Editing a minibinder against a bacterial DUF4351 protein

A glycine, with no side chain at all, sits among the charged residues and leucines of a helical site on this bacterial DUF4351 domain-containing protein.

Target sequence: MELEEMLGRKRQEEGRVQGRQEGRVELLTKLLRLKFGALDAETERRVQGADEVELDRWAERVLTAERLADVFA

Starting binder, 75 residues: SIERILSRAKGFKKKIRRAVYRIPTGGISAATAISLALDAYGDAVADDDDDDDDDASASDEEAMDLLLEPLRRLL

Modelled complex:
Amino acid sequence: MELEEMLGRKRQEEGRVQGRQEGRVELLTKLLRLKFGALDAETERRVQGADEVELDRWAERVLTAERLADVFA
Amino acid sequence: SIERILSRAKGFKKKIRRAVYRIPTGGISAATAISLALDAYGDAVADDDDDDDDDASASDEEAMDLLLEPLRRLL
């Protein structure tokens, strides 16, 4: 297998792991926009920096939160 | 047109439709449904085909709309 193909597979594997997390962040961001309207840049940055625990917690809270700040409380 | 969008999105949109199908319309909490949707969308993004032409974002937007529609009722 040529070196170029090996490097391409390594980058694809790393992109796949990041893509999954980024996809989950993207969906949560859209749910927040759906419920609360436009998000400020700080909120989008906060969601983009979330780990799996935060994503699960905030996704659950988006259902019950009355205000955007309540999602992150 | 639509056939071109469906052809390129068949892997991605198929994964999204399967995820939506796995979300029961009753018997589970809305929180569980959202968690399942997060997992399904993340998996679909991670497994997306790499041969998407100039319509890739149109296919992703359509798949997102298919996923968001049932969730909209829960919010």
């Amino acid at each position: 297998m040529e070196l170029e193909e090996m490097l391409g597979r390594k980058r694809q594997e790393e992109g796949r792991v990041q893509g999954r997390q980024e996809g989950r962040v993207e969906l949560l961001t859209k749910l927040l926009r759906l419920k609360f309207g436009a998000l400020d840049a700080e909120t989008e940055r906060r969601v983009q920096g979330a780990d799996e625990v935060e994503l699960d917690r905030w996704a659950e809270r988006v259902l019950t939160a009355e205000r955007l700040a309540d999602v992150f409380a | 047109s639509i056939e071109r969008i469906l052809s390129r999105a068949k892997g991605f949109k198929k994964k999204i439709r399967r995820a939506v199908y796995r979300i029961p319309t009753g018997g589970i909490s809305a929180a569980t449904a959202i968690s399942l949707a997060l997992d399904a969308y993340g998996d679909a993004v991670a497994d997306d085909d790499d041969d998407d032409d100039d319509d890739a974002s149109a296919s992703d937007e359509e798949a997102m709309d298919l996923l968001l529609e049932p969730l909209r009722r829960l919010l």

Every structure and outcome here is a computer prediction, with no laboratory measurement behind it. Each candidate is compared with the parent sequence, the best design so far. All edits are to the binder.

The starting binder has no reliable pose, so Tyr41 in helix 3 and Arg72 in helix 4 have no known partners. Would Y41E+R72V make it hold the target more firmly? No, less firmly, the prediction says. The candidate has no reliable pose either, so contacts offer no explanation.

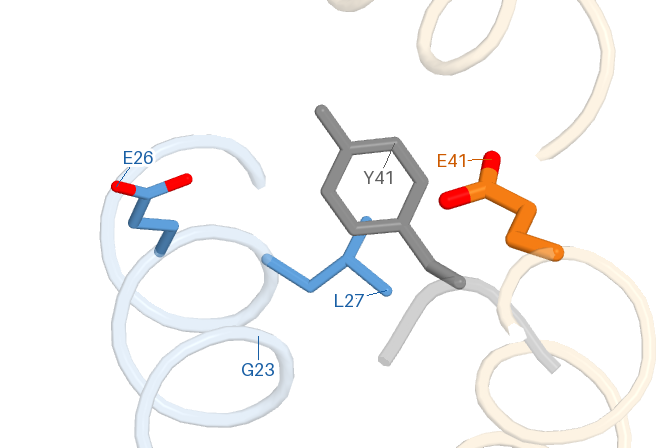
Y41E near target Gly23, Glu26 and Leu27, with the old side chain gray, the new one orange and target residues blue. Dashes in these pictures mark polar contacts in a single prediction; the description keeps to bonds found in a majority of the models.

How does Y41F+L75R, which removes Tyr41's hydroxyl and charges the terminal leucine, affect binding? Unfavourably: predicted binding suffers. The pose remains uncertain, and neither edit can be singled out.

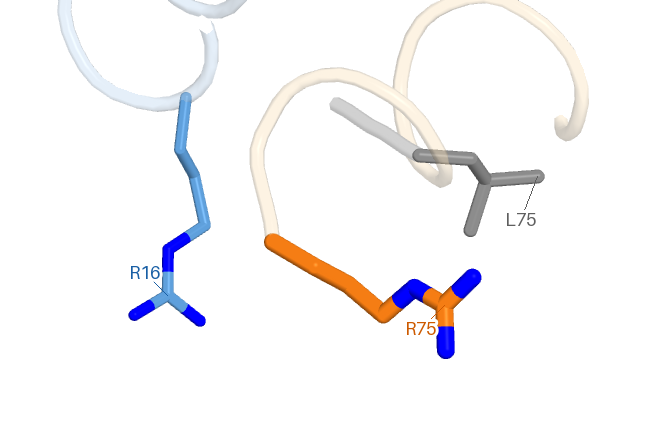
L75R in overlaid binders, with target Arg16.

I34V+L38I+D43N+L67A changes three residues in helix 3 and one in helix 4, all without known partners. Is this a better binder than the parent sequence? No, it is predicted to be poorer. It trims hydrophobic surface and removes a charge, but no dependable pose shows which matters.

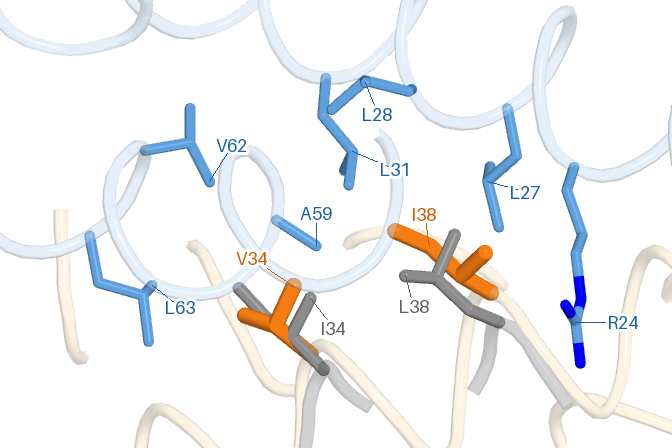
L38I and I34V near target Arg24, Leu27, Leu28, Leu31, Ala59, Val62 and Leu63.

Would I2R, charging an isoleucine in helix 1 with no known partner, give a firmer hold? No, the modelled hold is about the same. The pose is still unresolved, and the starting sequence stays.

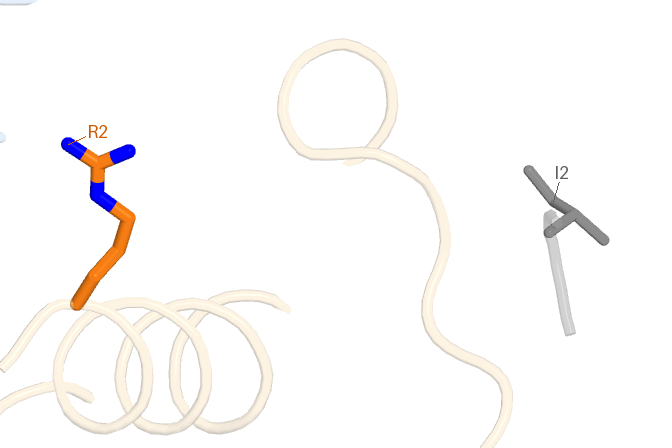
I2R in overlaid binders, with no target residue close enough to draw.

Met64 in helix 4 also has no known partner. What is the effect of M64R? It is favourable: predicted binding improves, and the edit is kept. A credible pose appears, with Arg64 forming a salt bridge to target Glu26. That charge pairing, impossible for methionine, probably helps locate the helix.

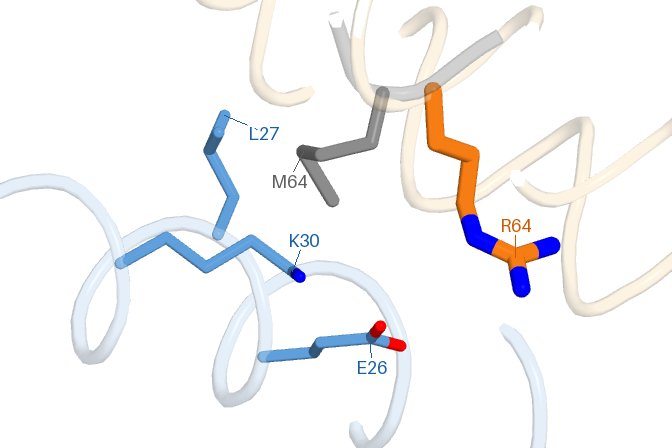
M64R beside target Glu26, Leu27 and Lys30.

Binder Ile34, in helix 3, rests against target Ala59 and Leu63. Is the I34E version the better binder? No, it is predicted to be far poorer, and the pose becomes unreliable. A carboxylate on this nonpolar patch would likely shed water without gaining a compensating partner.

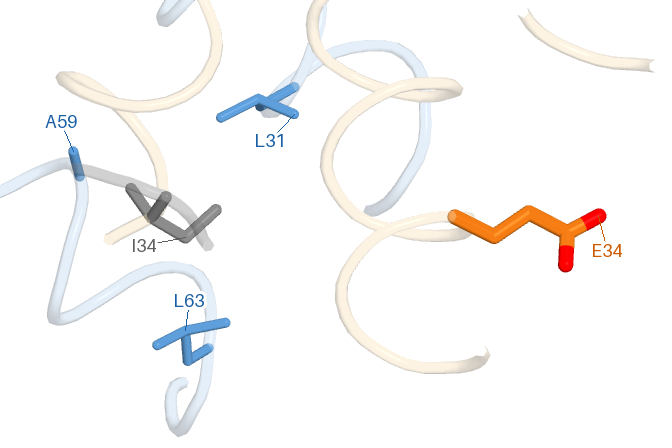
I34E in overlaid binders, with target Leu31, Ala59 and Leu63.

Binder Gly42 grazes target Gly19, Arg20, Gly23 and Arg24, while Ala46, a turn further along helix 3, lies against target Arg16, Gly19 and Arg20. Would G42L+A46E hold more firmly? No, far less firmly in the model, with no dependable pose. The target's glycines probably let the helices approach too closely for larger side chains, though either edit could be responsible.

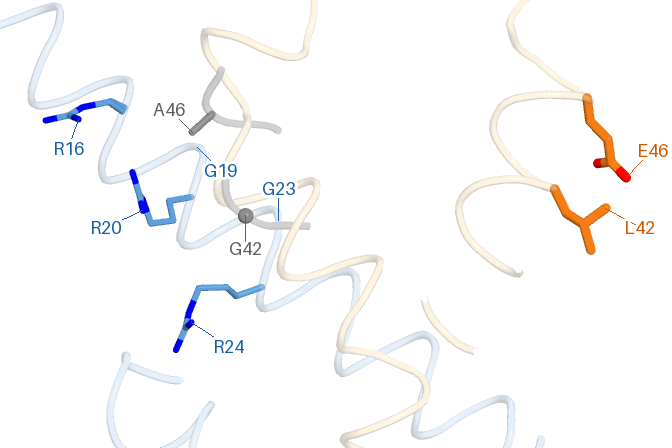
G42L and A46E in overlaid binders, with target Arg16, Gly19, Arg20, Gly23 and Arg24.

Binder Ala30 sits against target Leu63 and Arg72 against target Leu34; Asp49 and Asp51 have no lasting contacts. What does A30P+D49E+D51E+R72S do to binding? Predicted binding improves greatly, and all four edits are carried forward. Pro30 still meets Leu63, Ser72 only brushes Leu34, Glu51 stays free, and Glu49 approaches the like-charged target Glu22.

Elsewhere, binder Leu38 gains target Leu55, Leu71 gains target Leu27, and Tyr41 hydrogen-bonds to target Lys30, while Arg64 loses its salt bridge and Leu75 leaves Leu63. The helices may be seated better, but no single edit can take the credit.

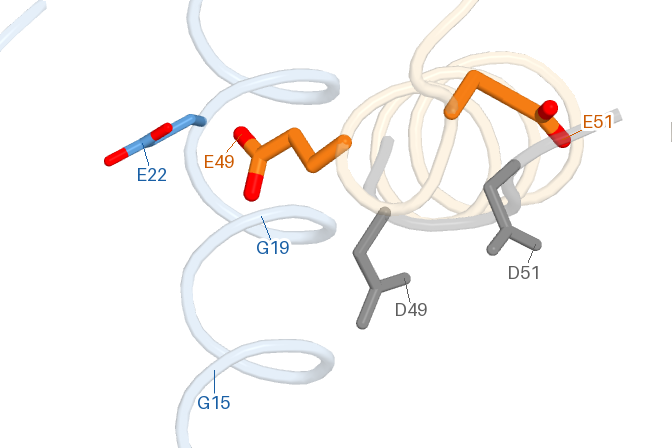
D49E and D51E in overlaid binders, with target Gly15, Gly19 and Glu22.

Binder Ile34 covers target Ala59 and Leu63, and Leu38 meets target Arg24, Leu27 and Leu55. Binder Ala46 touches target Arg20, and Leu75 lies against target Leu31, Lys35 and Val62. Is I34E+L38F+A46R+L75F a better binder? No, it is computed to be far poorer, without a trustworthy pose. I34E was damaging alone and may suffice here, so the three enlargements cannot be judged separately.

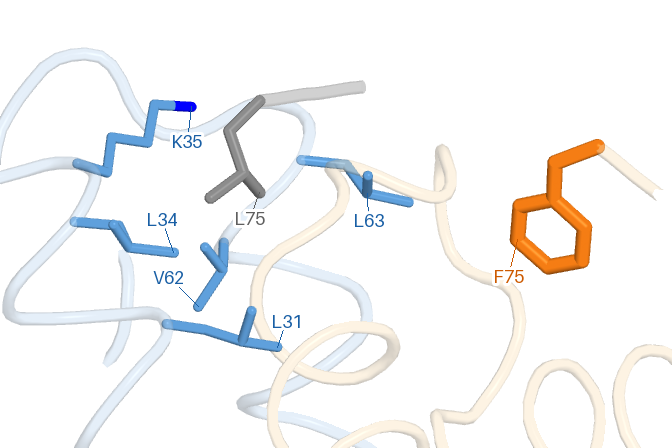
L75F in overlaid binders, with target Leu31, Leu34, Lys35, Val62 and Leu63.

Neither binder Arg22, in helix 2, nor Asp50, in a loop, keeps a contact with the target. Would R22S+D50E tighten the hold? No, it is expected to loosen. Both new residues stay clear of the target. Binder Arg64 regains Glu26, and Ser72 and Leu75 settle on target Leu34, but Leu68 leaves it and Tyr41 loses its bond to Lys30. The effect is presumably indirect.

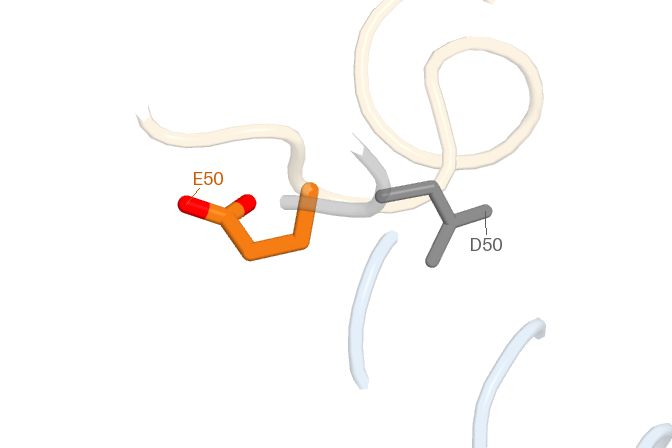
D50E in overlaid binders, with no target residue close enough to draw.

Binder Ala19, in helix 2, has no lasting contact, while Ala31, in helix 3, touches target Glu60. How does A19V+A31R affect binding? Favourably, by prediction, and both edits join the parent sequence. Arg31 keeps the packing and adds a salt bridge to Glu60. Val19 stays off the interface, so the charge pair is the likelier cause, though it is not tested alone.

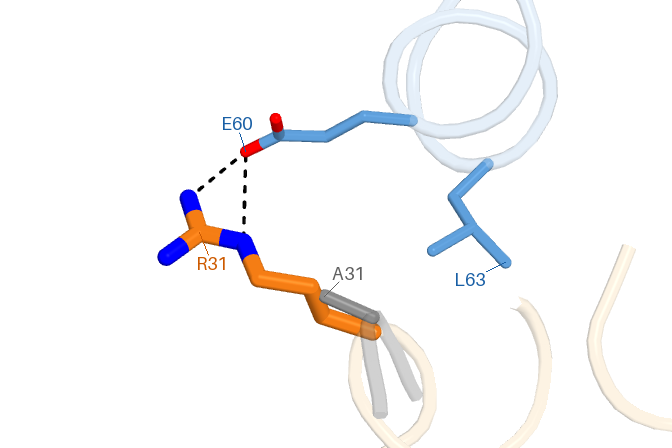
A31R beside target Glu60 and Leu63.

Binder Asp54 and Ser59, both in helix 4, have no regular target partners. Is D54E+S59E a better binder than the parent sequence? Yes, it is predicted to be better, and both edits stay. Neither glutamate gains a contact. Glutamate suits helices better than aspartate or serine, so a steadier helix 4 is one possible reason.

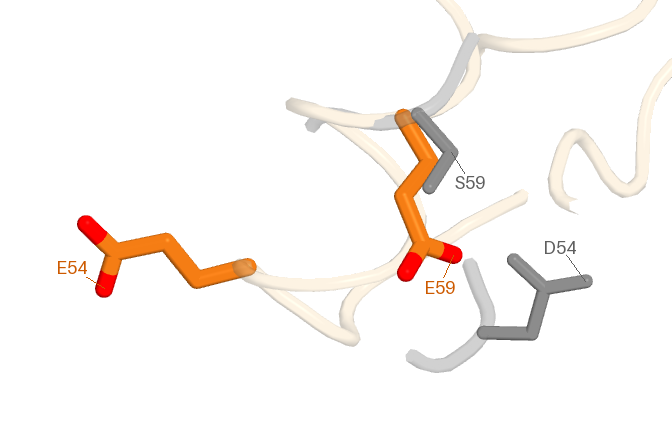
D54E and S59E in overlaid binders, with no target residue close enough to draw.

Binder Asp50 and Ser57, the latter in helix 4, likewise lack partners. Would D50E+S57E hold more firmly? No, the predicted hold is far weaker. Neither new residue engages the target, and the only loss is a like-charge approach between binder Glu61 and target Glu26. The contacts do not explain this result.

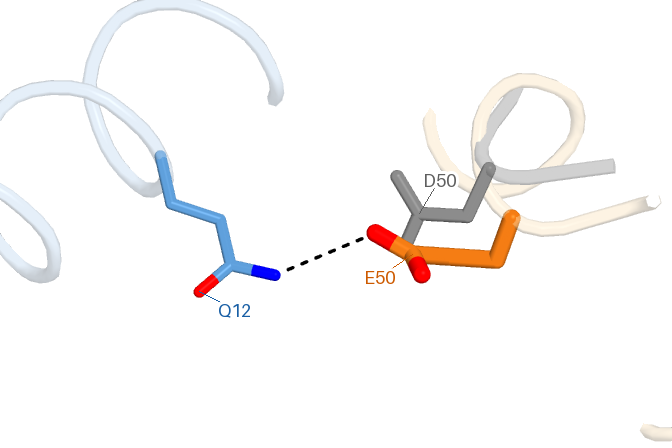
D50E in overlaid binders, with target Gln12.

Binder Asp65, in helix 4, lies against target Lys30 and forms a salt bridge with it, while Asp50 remains free. What is the effect of D50E+D65E? Predicted binding suffers badly. Neither glutamate holds a contact. Binder Tyr41 and Glu61 also lose their bonds to Lys30, and Arg64 loses Glu26. New contacts, from binder Leu38, Asp39 and Leu75 to target Ala59, Arg24 and Leu63 respectively, apparently fail to compensate. The longer side chain at 65 may upset the polar network, but D50E clouds that inference.

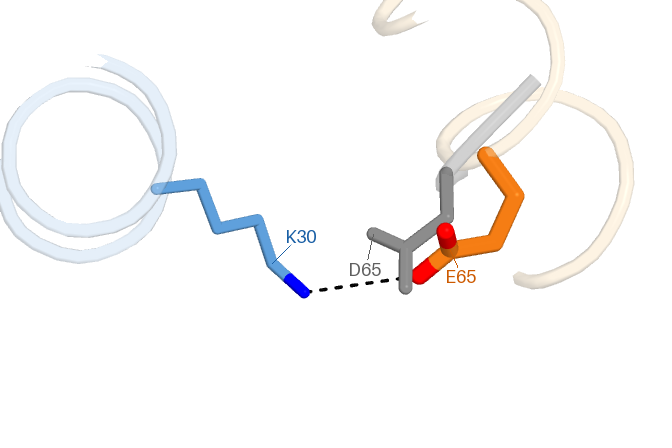
D65E beside target Lys30.

Binder Lys13 and Asp50 both lie in loops without lasting target contacts. Is K13P+D50E the better binder? No, it is modelled as far poorer, with no contact change to account for it. Every candidate containing D50E fares worse, which casts suspicion on that edit, although it never appears alone.

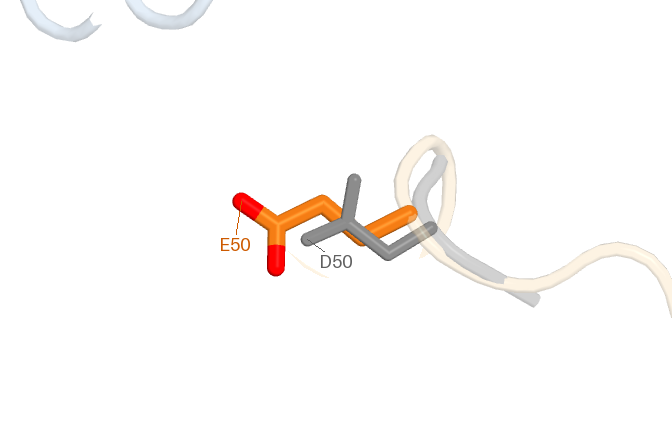
D50E, with no target residue close enough to draw.

Binder Ala37, in helix 3, just reaches target Leu27. Binder Glu61, in helix 4, forms a salt bridge with target Lys30 while sitting near the like-charged Glu26. Would A37L+E61V give a firmer hold? No, a far weaker one is predicted, and the pose becomes uncertain. Leucine may crowd the interface, while valine cannot pair with lysine and is a poorer helix former; their contributions cannot be separated.

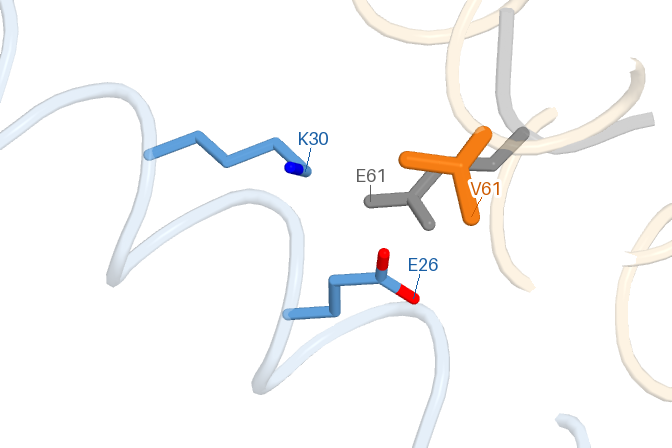
E61V beside target Glu26 and Lys30.

The best design carries M64R, A30P+D49E+D51E+R72S, A19V+A31R and D54E+S59E. It is predicted to bind far better than the start, with a confidently modelled interface.

Final sequence: SIERILSRAKGFKKKIRRVVYRIPTGGISPRTAISLALDAYGDAVADDEDEDDEDASAEDEEARDLLLEPLSRLL

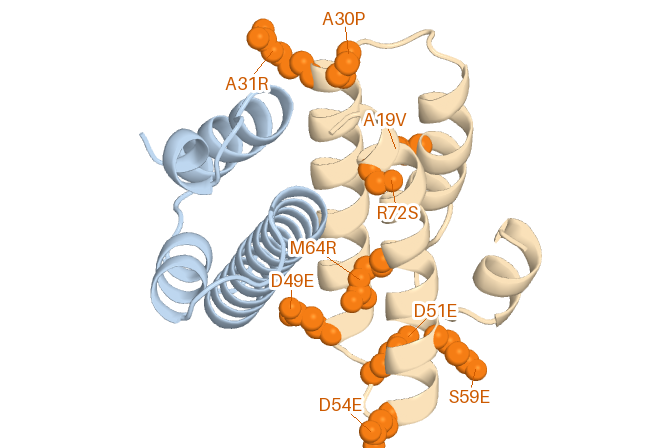
The final complex, with the target pale blue, the binder pale orange and side chains that differ from the start as orange spheres.

The predictions favour a nonpolar centre, supplied by binder helices 3 and 4 and the chain's end. Binder Pro30 and Ile34 cover target Leu63, with Ile34 also on Ala59. Binder Leu38, Leu68, Leu71 and Leu75 spread over target Leu27, Leu31, Leu34, Leu55 and Val62. Binder Tyr41 lies across target Gly23 and Leu27 and hydrogen-bonds to Glu26 and Lys30. Small residues appear to suit binder positions 37, 42 and 46, though the evidence comes from combined edits.

Around that centre, the models favour complementary charges. Binder Asp39 and Asp43 pair with target Arg20, Asp47 with Arg16, Glu61 and Asp65 with Lys30, and Arg64 with Glu26. Binder Arg31 lies against target Glu60, although its salt bridge is absent from the final model. The clearest thing to avoid is glutamate at binder position 34. The predictions also counsel caution about adding bulk where the helices meet closely, disturbing the partners of target Lys30, or replacing binder Asp50 with glutamate.